A phenylalanine set in a strand, just beyond a long run of prolines and arginines, is the most distinctive residue of this site on the tail assembly chaperone of Nocardia farcinica. The binder designed against it was a 93-residue minibinder, edited in rounds, each applied to the baseline, the best design so far. All structures and binding effects described here were predicted by computation, not measured.

Target sequence: MSRNRNRRPRPAGAPEPQDFKPKSPAEREAKGGDTVEVKFRGMTFEVAADPAKWSYWQVTQWLPSNNFANACIGLLGPGQTAKIHMRYPDLTSVGALELFSELFMEIAKATGFGNTGNS

Starting binder sequence: SDTFYIYLDNDDDLRARVAKNDDGEYVITVTYKGKTTYYVIDELSSNKPTLYIYDENEDEISEDDAGNVRVMVTPDPDGGDGTYIVYVAVFDD

This is the structural model for those sequences.
């Protein structure tokens, strides 16, 4: 029982200075319905559907070294990646290797990445 | 005053804003599918601020009672003092 009975939760005034974070280049290329949904461990992600249009600097540069963590983060952007952080606040280095390898496999299945010369 | 950058999940029904309550505490107001939830930020300067959660009747609730919405607040690693990032996400059932 950790209720605070004296707290007044409802806001009283004008919004604080705030702004919404812009989408990453990969997220912007997904705008307009060119995304696929990837369901993974109770989370739904929207990923750019065409691997040929994935950002080289944010995504594909990481694939020759099997850096699936950075590749997935590039595809998801910081907002969708935060879902993983919220789901696994204590994620270890070993856990992250497994998680992001599995997530990238699901993304590859959904987008067709790795089929017949697309990389 | 402080500056907040908000990352919203990709859901057309999800909205959020930040304002102070009468006690001067920052409150994240989240609206999802017509339902409003208040997240009061305690110890904003912490690496992991505590969030106290209230329903639209202003009764305190648990994270499990807030449904599928989750909120996380962090200092902005690329910003100066007083700059924060608010992440608002919707999880599957």
């Amino acid at each position: 029982m950790s209720r605070n009975r004296n707290r007044r939760p409802r806001p009283a005034g004008a919004p604080e200075p705030q702004d919404f974070k812009p989408k990453s280049p990969a997220e912007r290329e997904a705008k307009g319905g060119d995304t696929v949904e990837v369901k993974f461990r109770g989370m739904t992600f929207e990923v750019a559907a065409d691997p040929a249009k994935w950002s080289y600097w944010q995504v594909t540069q990481w694939l020759p070294s099997n850096n699936f963590a950075n590749a997935c983060i590039g595809l998801l952007g910081p907002g969708q990646t935060a879902k993983i952080h919220m789901r696994y606040p204590d994620l270890t280095s070993v856990g992250a290797l497994e998680l992001f390898s599995e997530l990238f496999m699901e993304i590859a299945k959904a987008t067709g990445f790795g089929n017949t010369g697309n990389s | 005053s402080d500056t907040f950058y908000i990352y919203l999940d990709n859901d057309d029904d999800l909205r959020a804003r930040v304002a102070k309550n009468d006690d001067g505490e920052y409150v994240i107001t989240v609206t999802y599918k017509g339902k409003t939830t208040y997240y009061v930020i305690d110890e904003l300067s912490s690496n992991k601020p505590t969030l106290y959660i209230y329903d639209e009747n202003e009764d305190e609730i648990s994270e499990d009672d807030a449904g599928n919405v989750r909120v996380m607040v962090t200092p902005d690693p690329d910003g100066g003092d007083g700059t924060y990032i608010v992440y608002v996400a919707v999880f599957d059932d």

That phenylalanine was the target's Phe20. In the starting model, the binder's first strand paired with the target backbone at Pro17, Asp19 and Lys21, and laid Ile6 and Leu8 against the ring. The target's extended segment from Arg7 to Glu16 ran across the binder's middle strands. The binder's last strands and tail met a helical patch around target Lys83 and Met86, and the nearby turn at Gly42.

## Round 1: Positions 3, 17, 25 and 26

Threonine 3 to phenylalanine, arginine 17 to glutamine, glutamate 25 to glutamine and tyrosine 26 to histidine gave a design predicted to bind more tightly. It became the baseline.

Thr3 had only grazed target Pro17, whereas Phe3 lay against Pro17, Gln18 and Asp19. Gln17 settled on target Pro15, and His26 added a hydrogen bond to target Glu16. Gln25 traded a salt bridge with target Arg7 for a hydrogen bond to Asn6. Aromatic rings sit well on proline, so Phe3 plausibly helped, though no edit was isolated.

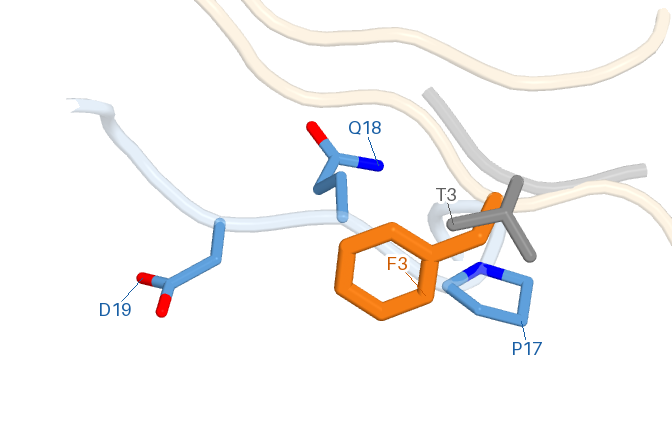
Threonine 3 to phenylalanine beside target Pro17, Gln18 and Asp19, with the old side chain gray, the new one orange and target residues blue. Each close-up shows one of several predicted models, with close polar atoms joined by dashes; only those that persist from model to model count as bonds in the text.

## Round 2: Positions 88 and 91

With valine 88 to isoleucine and phenylalanine 91 to methionine, the binder was predicted to bind more tightly, and both edits were carried forward.

Met91 kept the phenylalanine's contacts with target Lys83, Met86 and Arg87 but left Met43. Ile88 had no lasting target contact. Binder Asp92 gained a hydrogen bond to the target's Met43 backbone, and Arg70 met target Met86 as Tyr87 and Ala89 left it. Flexible methionine may fit the helical patch more easily, but the contacts gave no clear explanation.

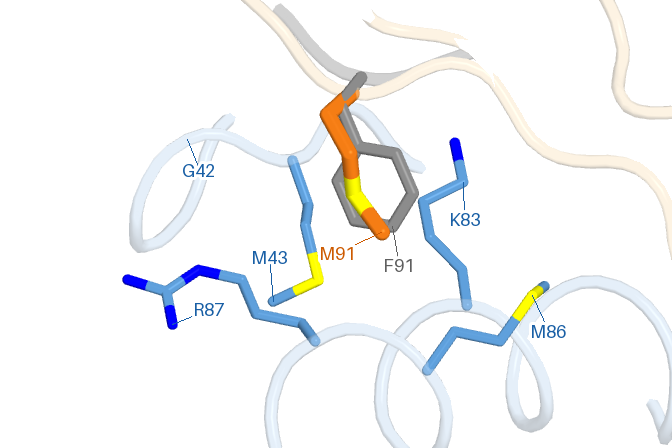
Phenylalanine 91 to methionine, with target Met43, Lys83, Met86 and Arg87.

## Round 3: Positions 16 and 21

Alanine 16 to leucine and asparagine 21 to isoleucine produced a variant predicted to bind far more weakly, leaving the baseline unchanged.

Binder Asn21 had hydrogen-bonded to the target's Arg8 backbone and rested on Pro9. Isoleucine has no polar side-chain group and kept neither contact, while Leu16 lost the alanine's slight touch on target Phe20. The binding arrangement shifted, and binder Phe3 left target Pro17 and Gln18.

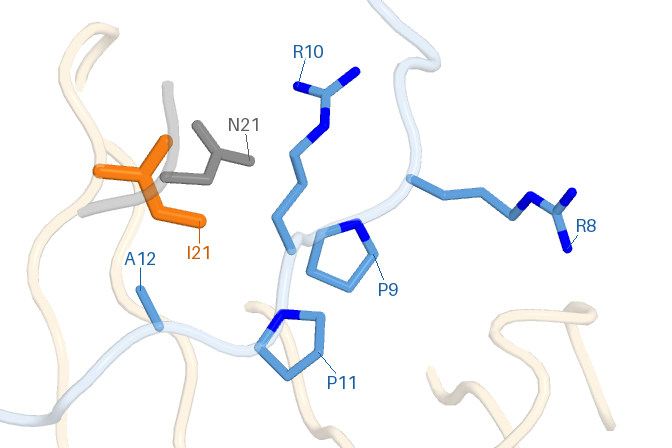
Asparagine 21 to isoleucine near target Arg8, Pro9 and Arg10.

## Round 4: Positions 7, 40, 56 and 91

The edits were tyrosine 7 to phenylalanine, valine 40 to leucine, glutamate 56 to aspartate and methionine 91 to valine. The variant was predicted to bind much more weakly.

Of the tyrosine's target partners, Lys21, Pro78 and Gly79, Phe7 kept only Gly79. Leu40 lost target Pro9, and the short Val91 reached Lys83 but no longer Met86 or Arg87. Asp56 preserved the backbone hydrogen bond to target Arg10. Several modest losses of packing probably added up.

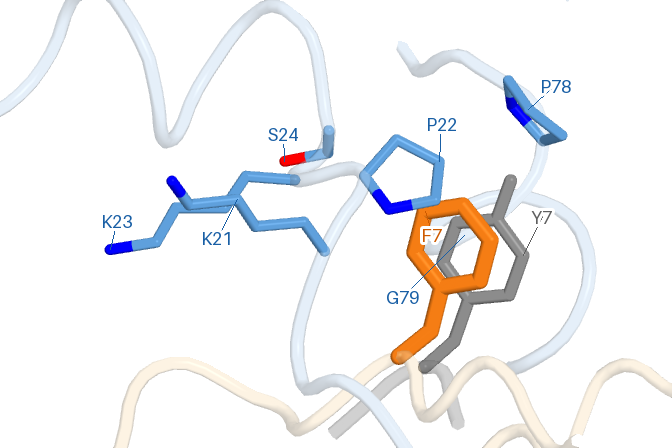
Tyrosine 7 to phenylalanine, with target Lys21, Pro78 and Gly79.

## Round 5: Positions 22, 23, 25 and 26

Much weaker binding was predicted for aspartate 22 to glutamate, aspartate 23 to proline, glutamine 25 to asparagine and histidine 26 to serine.

Of these binder residues only His26 had held the target steadily, since Gln25's earlier hydrogen bond had not persisted. Ser26 lost both packing and hydrogen bonding with target Glu16, and the complex rearranged. Proline may also have strained the binder's loop.

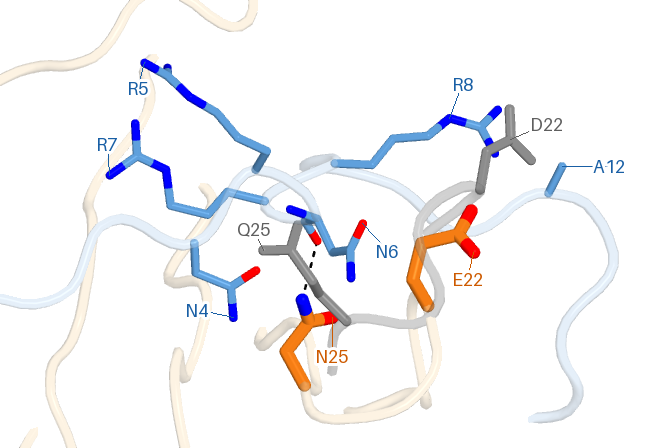
Glutamine 25 to asparagine and aspartate 22 to glutamate near target Asn6, Arg7, Arg8 and Ala12.

## Round 6: Positions 3, 5, 54 and 56

After phenylalanine 3 to glutamate, tyrosine 5 to tryptophan, tyrosine 54 to glutamine and glutamate 56 to arginine, the binder was predicted to bind far more weakly.

Glu3 lost the ring's packing, and its charge probably suited a spot near target Asp19 poorly. Gln54 left target Pro9, and Arg56 left Arg10. In the altered arrangement, Trp5 met target Arg8 instead of Asp19 and Lys21, and binder Phe4 lost its backbone pairing.

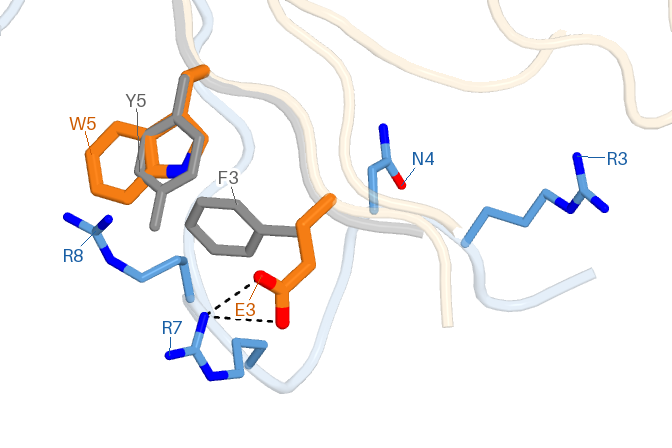
Phenylalanine 3 to glutamate and tyrosine 5 to tryptophan near target Arg7 and Arg8, with the old binder laid onto the new pose.

## Round 7: Positions 2 and 8

Aspartate 2 to leucine, paired with leucine 8 to isoleucine, was predicted to make the binder bind more weakly.

Leu2 removed a negative charge near target Glu16 but only brushed Pro17. Ile8 still lay on target Phe20 and added a backbone hydrogen bond to Lys23. Binder Tyr38 lost its hydrogen bond to target Arg10, while Asp23 gained a salt bridge with Arg8. These mostly favorable changes did not explain the result.

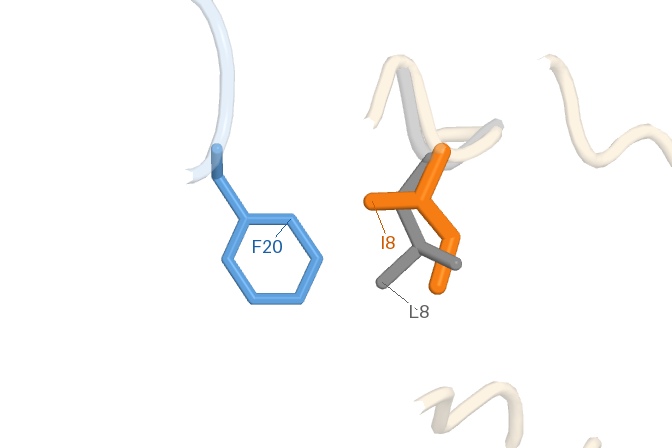
Leucine 8 to isoleucine beside target Phe20.

## Round 8: Positions 7, 19, 58 and 72

This round combined tyrosine 7 to lysine, alanine 19 to leucine, glutamate 58 to tyrosine and methionine 72 to glutamine. The design was predicted to bind far more weakly, and no reliable complex emerged.

Only the old contacts could be read. Binder Glu58 had formed a salt bridge with target Arg10, which tyrosine cannot do. Met72 had rested on target His85 and Met86, and Tyr7 had linked the target's strand and helix. Any of these could have mattered, as could added bulk at position 19.

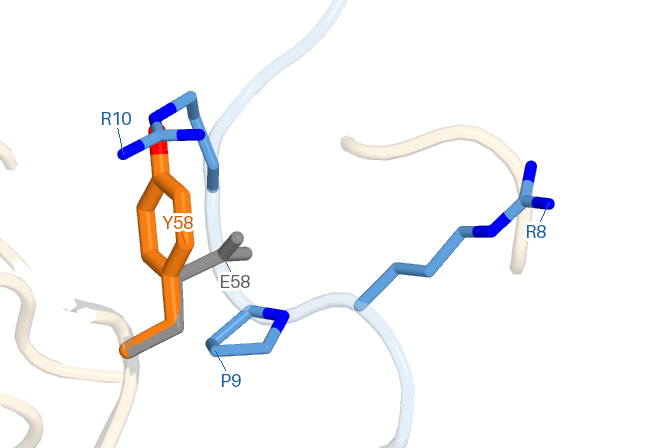
Glutamate 58 to tyrosine near target Arg8, Pro9 and Arg10, with the variant laid onto the earlier design's pose.

## Round 9: Positions 20 and 92

A binder carrying lysine 20 to glutamate and aspartate 92 to isoleucine was predicted to bind much more weakly.

Binder Lys20 had lain against target Glu16 and paired with the Ala12 backbone. Glu20 lost both interactions, perhaps through repulsion from Glu16. Ile92 kept its hold on target Gly42 but lacked the aspartate's hydrogen bonds to Thr44 and the Met43 backbone.

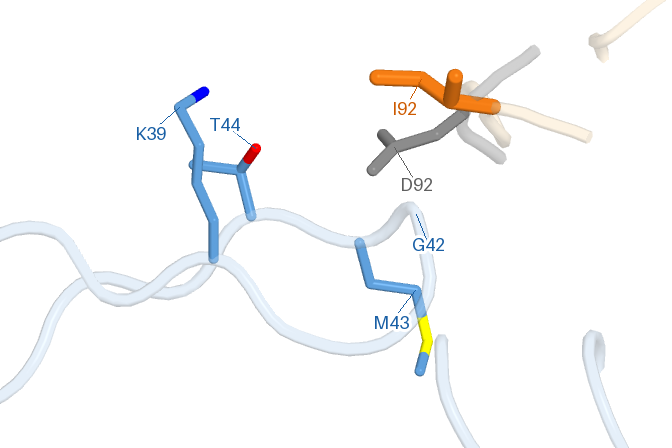
Aspartate 92 to isoleucine, with target Gly42, Met43 and Thr44.

## Round 10: Positions 7, 21, 54 and 87

Tyrosine 7 to alanine, asparagine 21 to serine, tyrosine 54 to arginine and tyrosine 87 to phenylalanine were made together. The result was predicted to bind far more weakly.

Ala7 lost all the tyrosine's contacts, and Ser21, though polar, did not keep the hydrogen bond to the target's Arg8 backbone. Arg54 still met target Pro9, and Phe87 still covered Gly79 and Ala82. The shortened side chains at 7 and 21 were therefore the likelier causes.

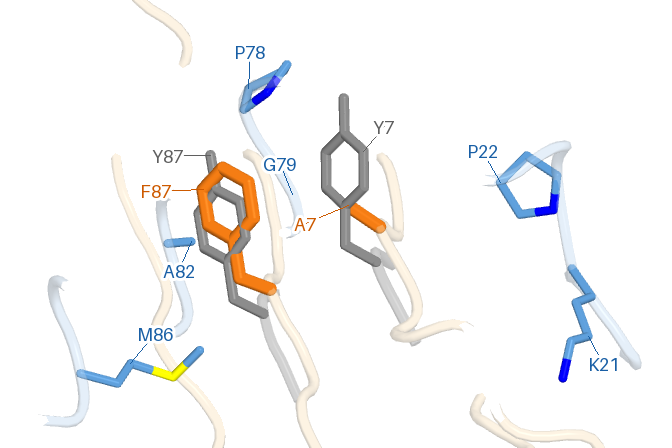
Tyrosine 87 to phenylalanine and tyrosine 7 to alanine, with target Lys21, Pro78, Gly79 and Ala82.

## Round 11: Positions 56 and 58

Glutamate 56 to tryptophan and glutamate 58 to glutamine yielded a design predicted to bind more weakly.

Both binder glutamates had engaged target Arg10, and neither replacement did. Gln58, similar in shape but neutral, stayed on target Pro9 while losing the salt bridge and the hydrogen bond to Arg10's backbone. This arginine-rich segment appeared to prefer an acidic partner.

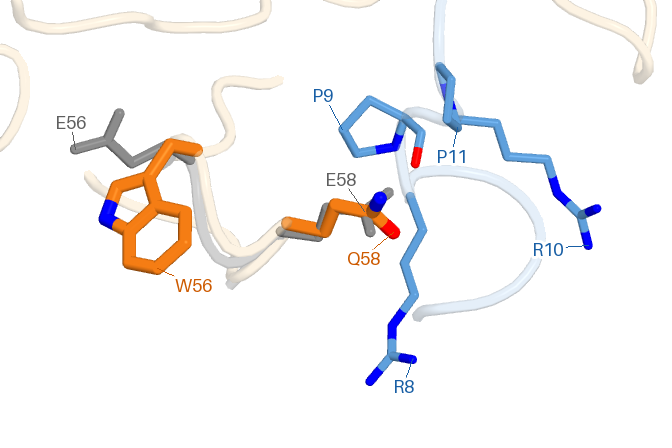
Glutamate 58 to glutamine and glutamate 56 to tryptophan near target Pro9 and Arg10.

## Round 12: Positions 6 and 8

The binder was predicted to bind more weakly with isoleucine 6 to valine and leucine 8 to phenylalanine.

Val6 preserved the backbone pairing but, one carbon smaller, no longer reached target Gln18 or Phe20. Phe8 stayed on Phe20, while binder Tyr7 moved from target Pro78 toward Glu27. A larger neighbor apparently did not make up for the lost packing.

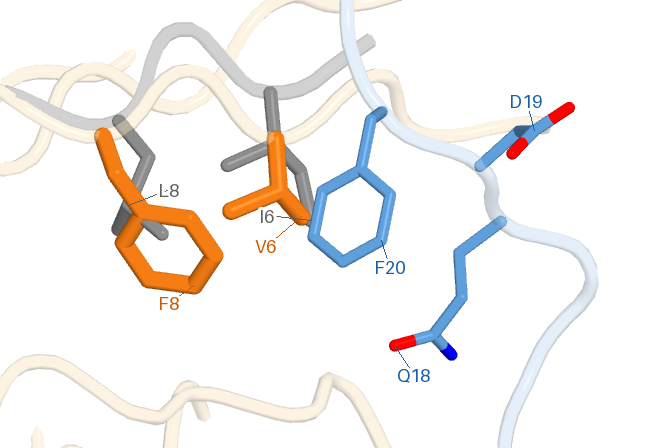
Isoleucine 6 to valine and leucine 8 to phenylalanine, with target Gln18, Asp19 and Phe20.

## Round 13: Positions 5 and 9

Tyrosine 5 to histidine came with aspartate 9 to asparagine, and the pair was predicted to bind far more weakly.

His5 remained on target Lys21 and exchanged packing on Asp19 for a hydrogen bond. Neutral Asn9 gave up the salt bridge to target Lys83 and scarcely reached it. The missing charge was a plausible cause, although binder Asn10 also lost target Glu46.

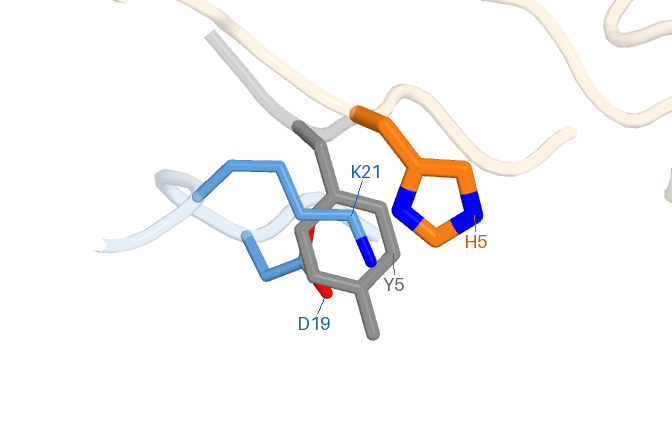
Tyrosine 5 to histidine beside target Asp19 and Lys21.

## Round 14: Positions 6 and 87

Isoleucine 6 to valine, this time with tyrosine 87 to methionine, gave a variant predicted to bind much more weakly.

Val6 touched target Phe20 here but again missed Gln18. Met87 kept target Ala82 and reached His85, yet it left Gly79, as did binder Tyr7. A flat ring may cover the surface at this glycine better than a flexible chain.

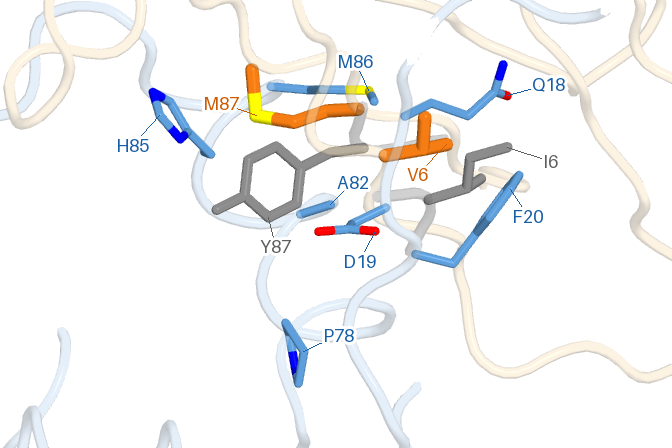
Isoleucine 6 to valine and tyrosine 87 to methionine, with target Gln18, Phe20, Ala82 and His85.

## Round 15: Positions 17 and 91

With glutamine 17 to glycine and methionine 91 to phenylalanine, the design was predicted to bind far more weakly.

Gly17 had no side chain to rest on target Pro15, and glycine tends to loosen a strand. Phe91 regained target Met43 but lost Met86. The result agreed with round 2 in favoring methionine, though neither round changed position 91 alone.

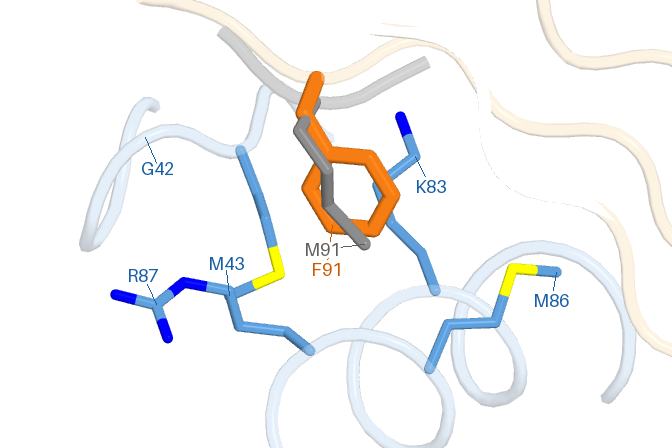
Methionine 91 to phenylalanine, with target Met43, Lys83, Met86 and Arg87.

## Round 16: Positions 38 and 42

Tyrosine 38 to glutamate and aspartate 42 to glycine left the binder predicted to bind much more weakly.

Binder Tyr38 had hydrogen-bonded to target Arg10 and supported both Arg10 and Pro11. Glu38 made no lasting contact despite its complementary charge, and the partners shifted. The ring's broad surface probably mattered, although Gly42, outside the interface, could have destabilized the binder's strand.

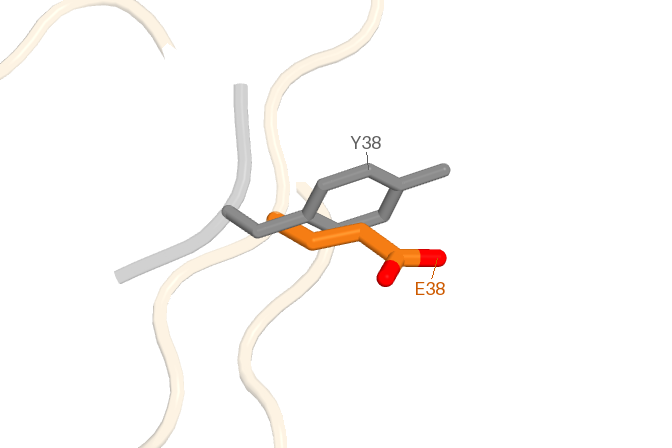
Tyrosine 38 to glutamate, with the old binder laid onto the new pose and no target residue close enough to draw.

## Round 17: Positions 6, 40, 54 and 58

The edits were isoleucine 6 to valine, valine 40 to phenylalanine, tyrosine 54 to lysine and glutamate 58 to serine. Together they were predicted to bind more weakly.

All three binder residues replaced at 40, 54 and 58 had rested on target Pro9, and none of their successors held the target. The complex rearranged, with Val6 retaining target Phe20 but losing its backbone pairing. New contacts, including binder Asn10 with target Arg28, apparently did not compensate.

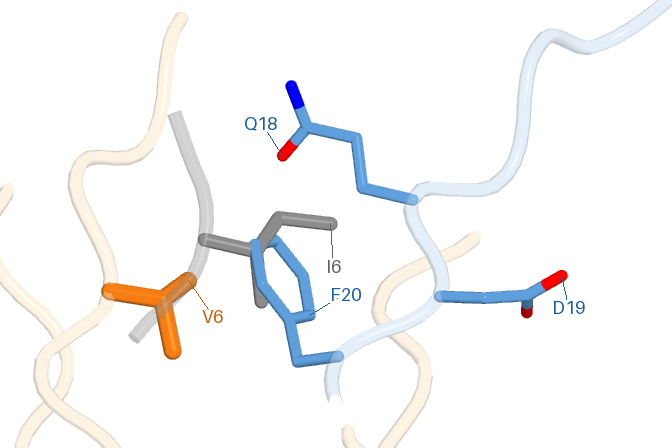
Isoleucine 6 to valine, with target Gln18, Asp19 and Phe20.

## Round 18: Positions 16 and 21

For alanine 16 to phenylalanine and asparagine 21 to leucine, the prediction was that the design would bind far more weakly.

Phe16 reached target Phe20 and Pro22, and Leu21 met Arg10, but the hydrogen bond to the Arg8 backbone disappeared. As in round 3, the arrangement shifted and binder Phe3 left target Pro17. Bulk at 16, lost polarity at 21, or both may have been responsible.

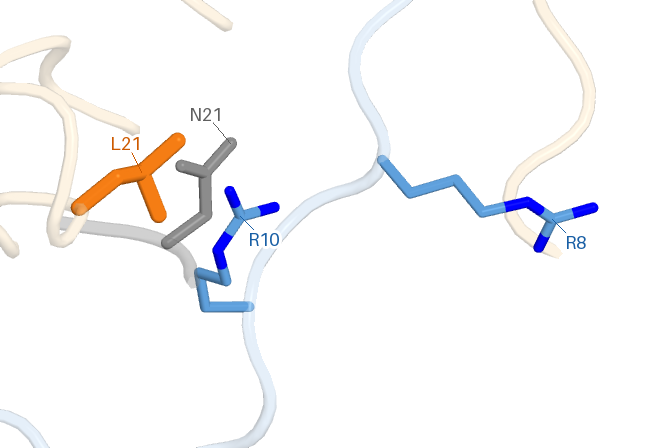
Asparagine 21 to leucine near target Arg8 and Arg10, with the old binder laid onto the new pose.

## Round 19: Positions 9 and 38

Aspartate 9 to tyrosine and tyrosine 38 to methionine gave a design predicted to bind far more weakly, whose placement on the target was too uncertain to interpret.

The edits removed the charge that had paired with target Lys83 and the ring that had supported Arg10 and Pro11. The outcome echoed rounds 13 and 16 without separating the two effects.

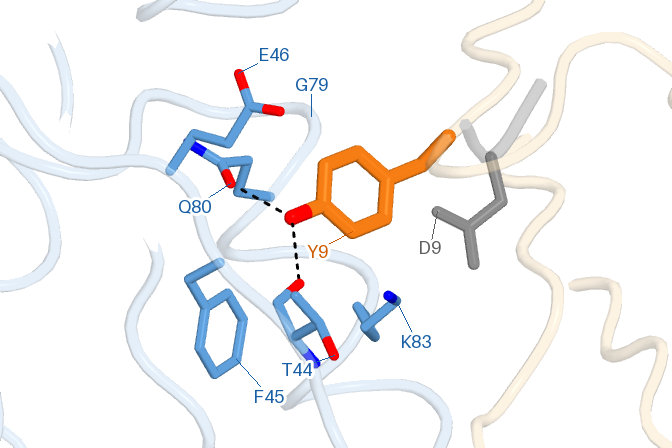
Aspartate 9 to tyrosine, with target Glu46, Gly79 and Lys83.

## What the target wanted

The best design was the baseline from round 2, carrying Phe3, Gln17, Gln25, His26, Ile88 and Met91. It was predicted to bind far more tightly than the starting binder, with a confidently modelled interface.

Final binder sequence: SDFFYIYLDNDDDLRAQVAKNDDGQHVITVTYKGKTTYYVIDELSSNKPTLYIYDENEDEISEDDAGNVRVMVTPDPDGGDGTYIVYIAVMDD

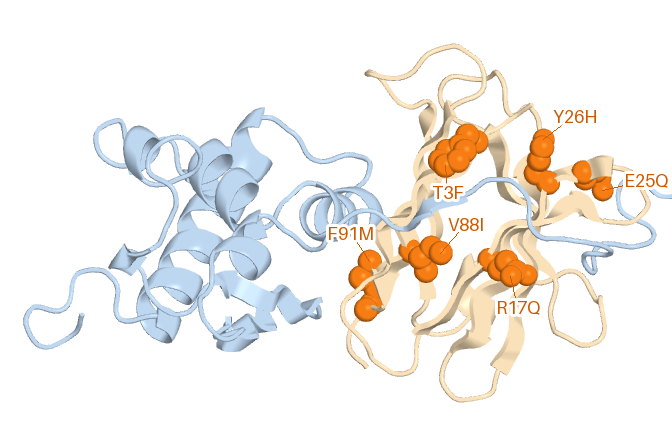
The whole final complex, with the target pale blue, the binder pale orange and side chains that differ from the start as orange spheres.

Because edits always came in groups, preferences at single positions remained inferences. Along the target's strand, the predictions favored intact backbone pairing through binder Phe4 and Ile6, with Ile6 and Leu8 against target Phe20. They also favored aromatic rings at binder positions 3, 5 and 7, the last linking target Lys21 to Pro78 and Gly79.

Along the extended segment, they favored binder Tyr38, Val40 and Tyr54 under target Pro9 and Pro11, with an acid at 58 for Arg10. Binder Asn21 suited the target's Arg8 backbone, and Lys20 and His26 suited Glu16. At the helical patch, the favored binder residues were an acid at 9 for target Lys83, a ring at 87 over Gly79 and methionine at 91 against Met86, with Asp92 hydrogen-bonding to the Gly42 turn.

The predictions argued against neutralizing the salt bridges, shortening side chains that packed on the target, enlarging binder Ala16 while replacing Asn21, and putting glycine into the binder's strands. Even a complementary charge appeared to be a poor substitute for a ring that supported one of the target's prolines.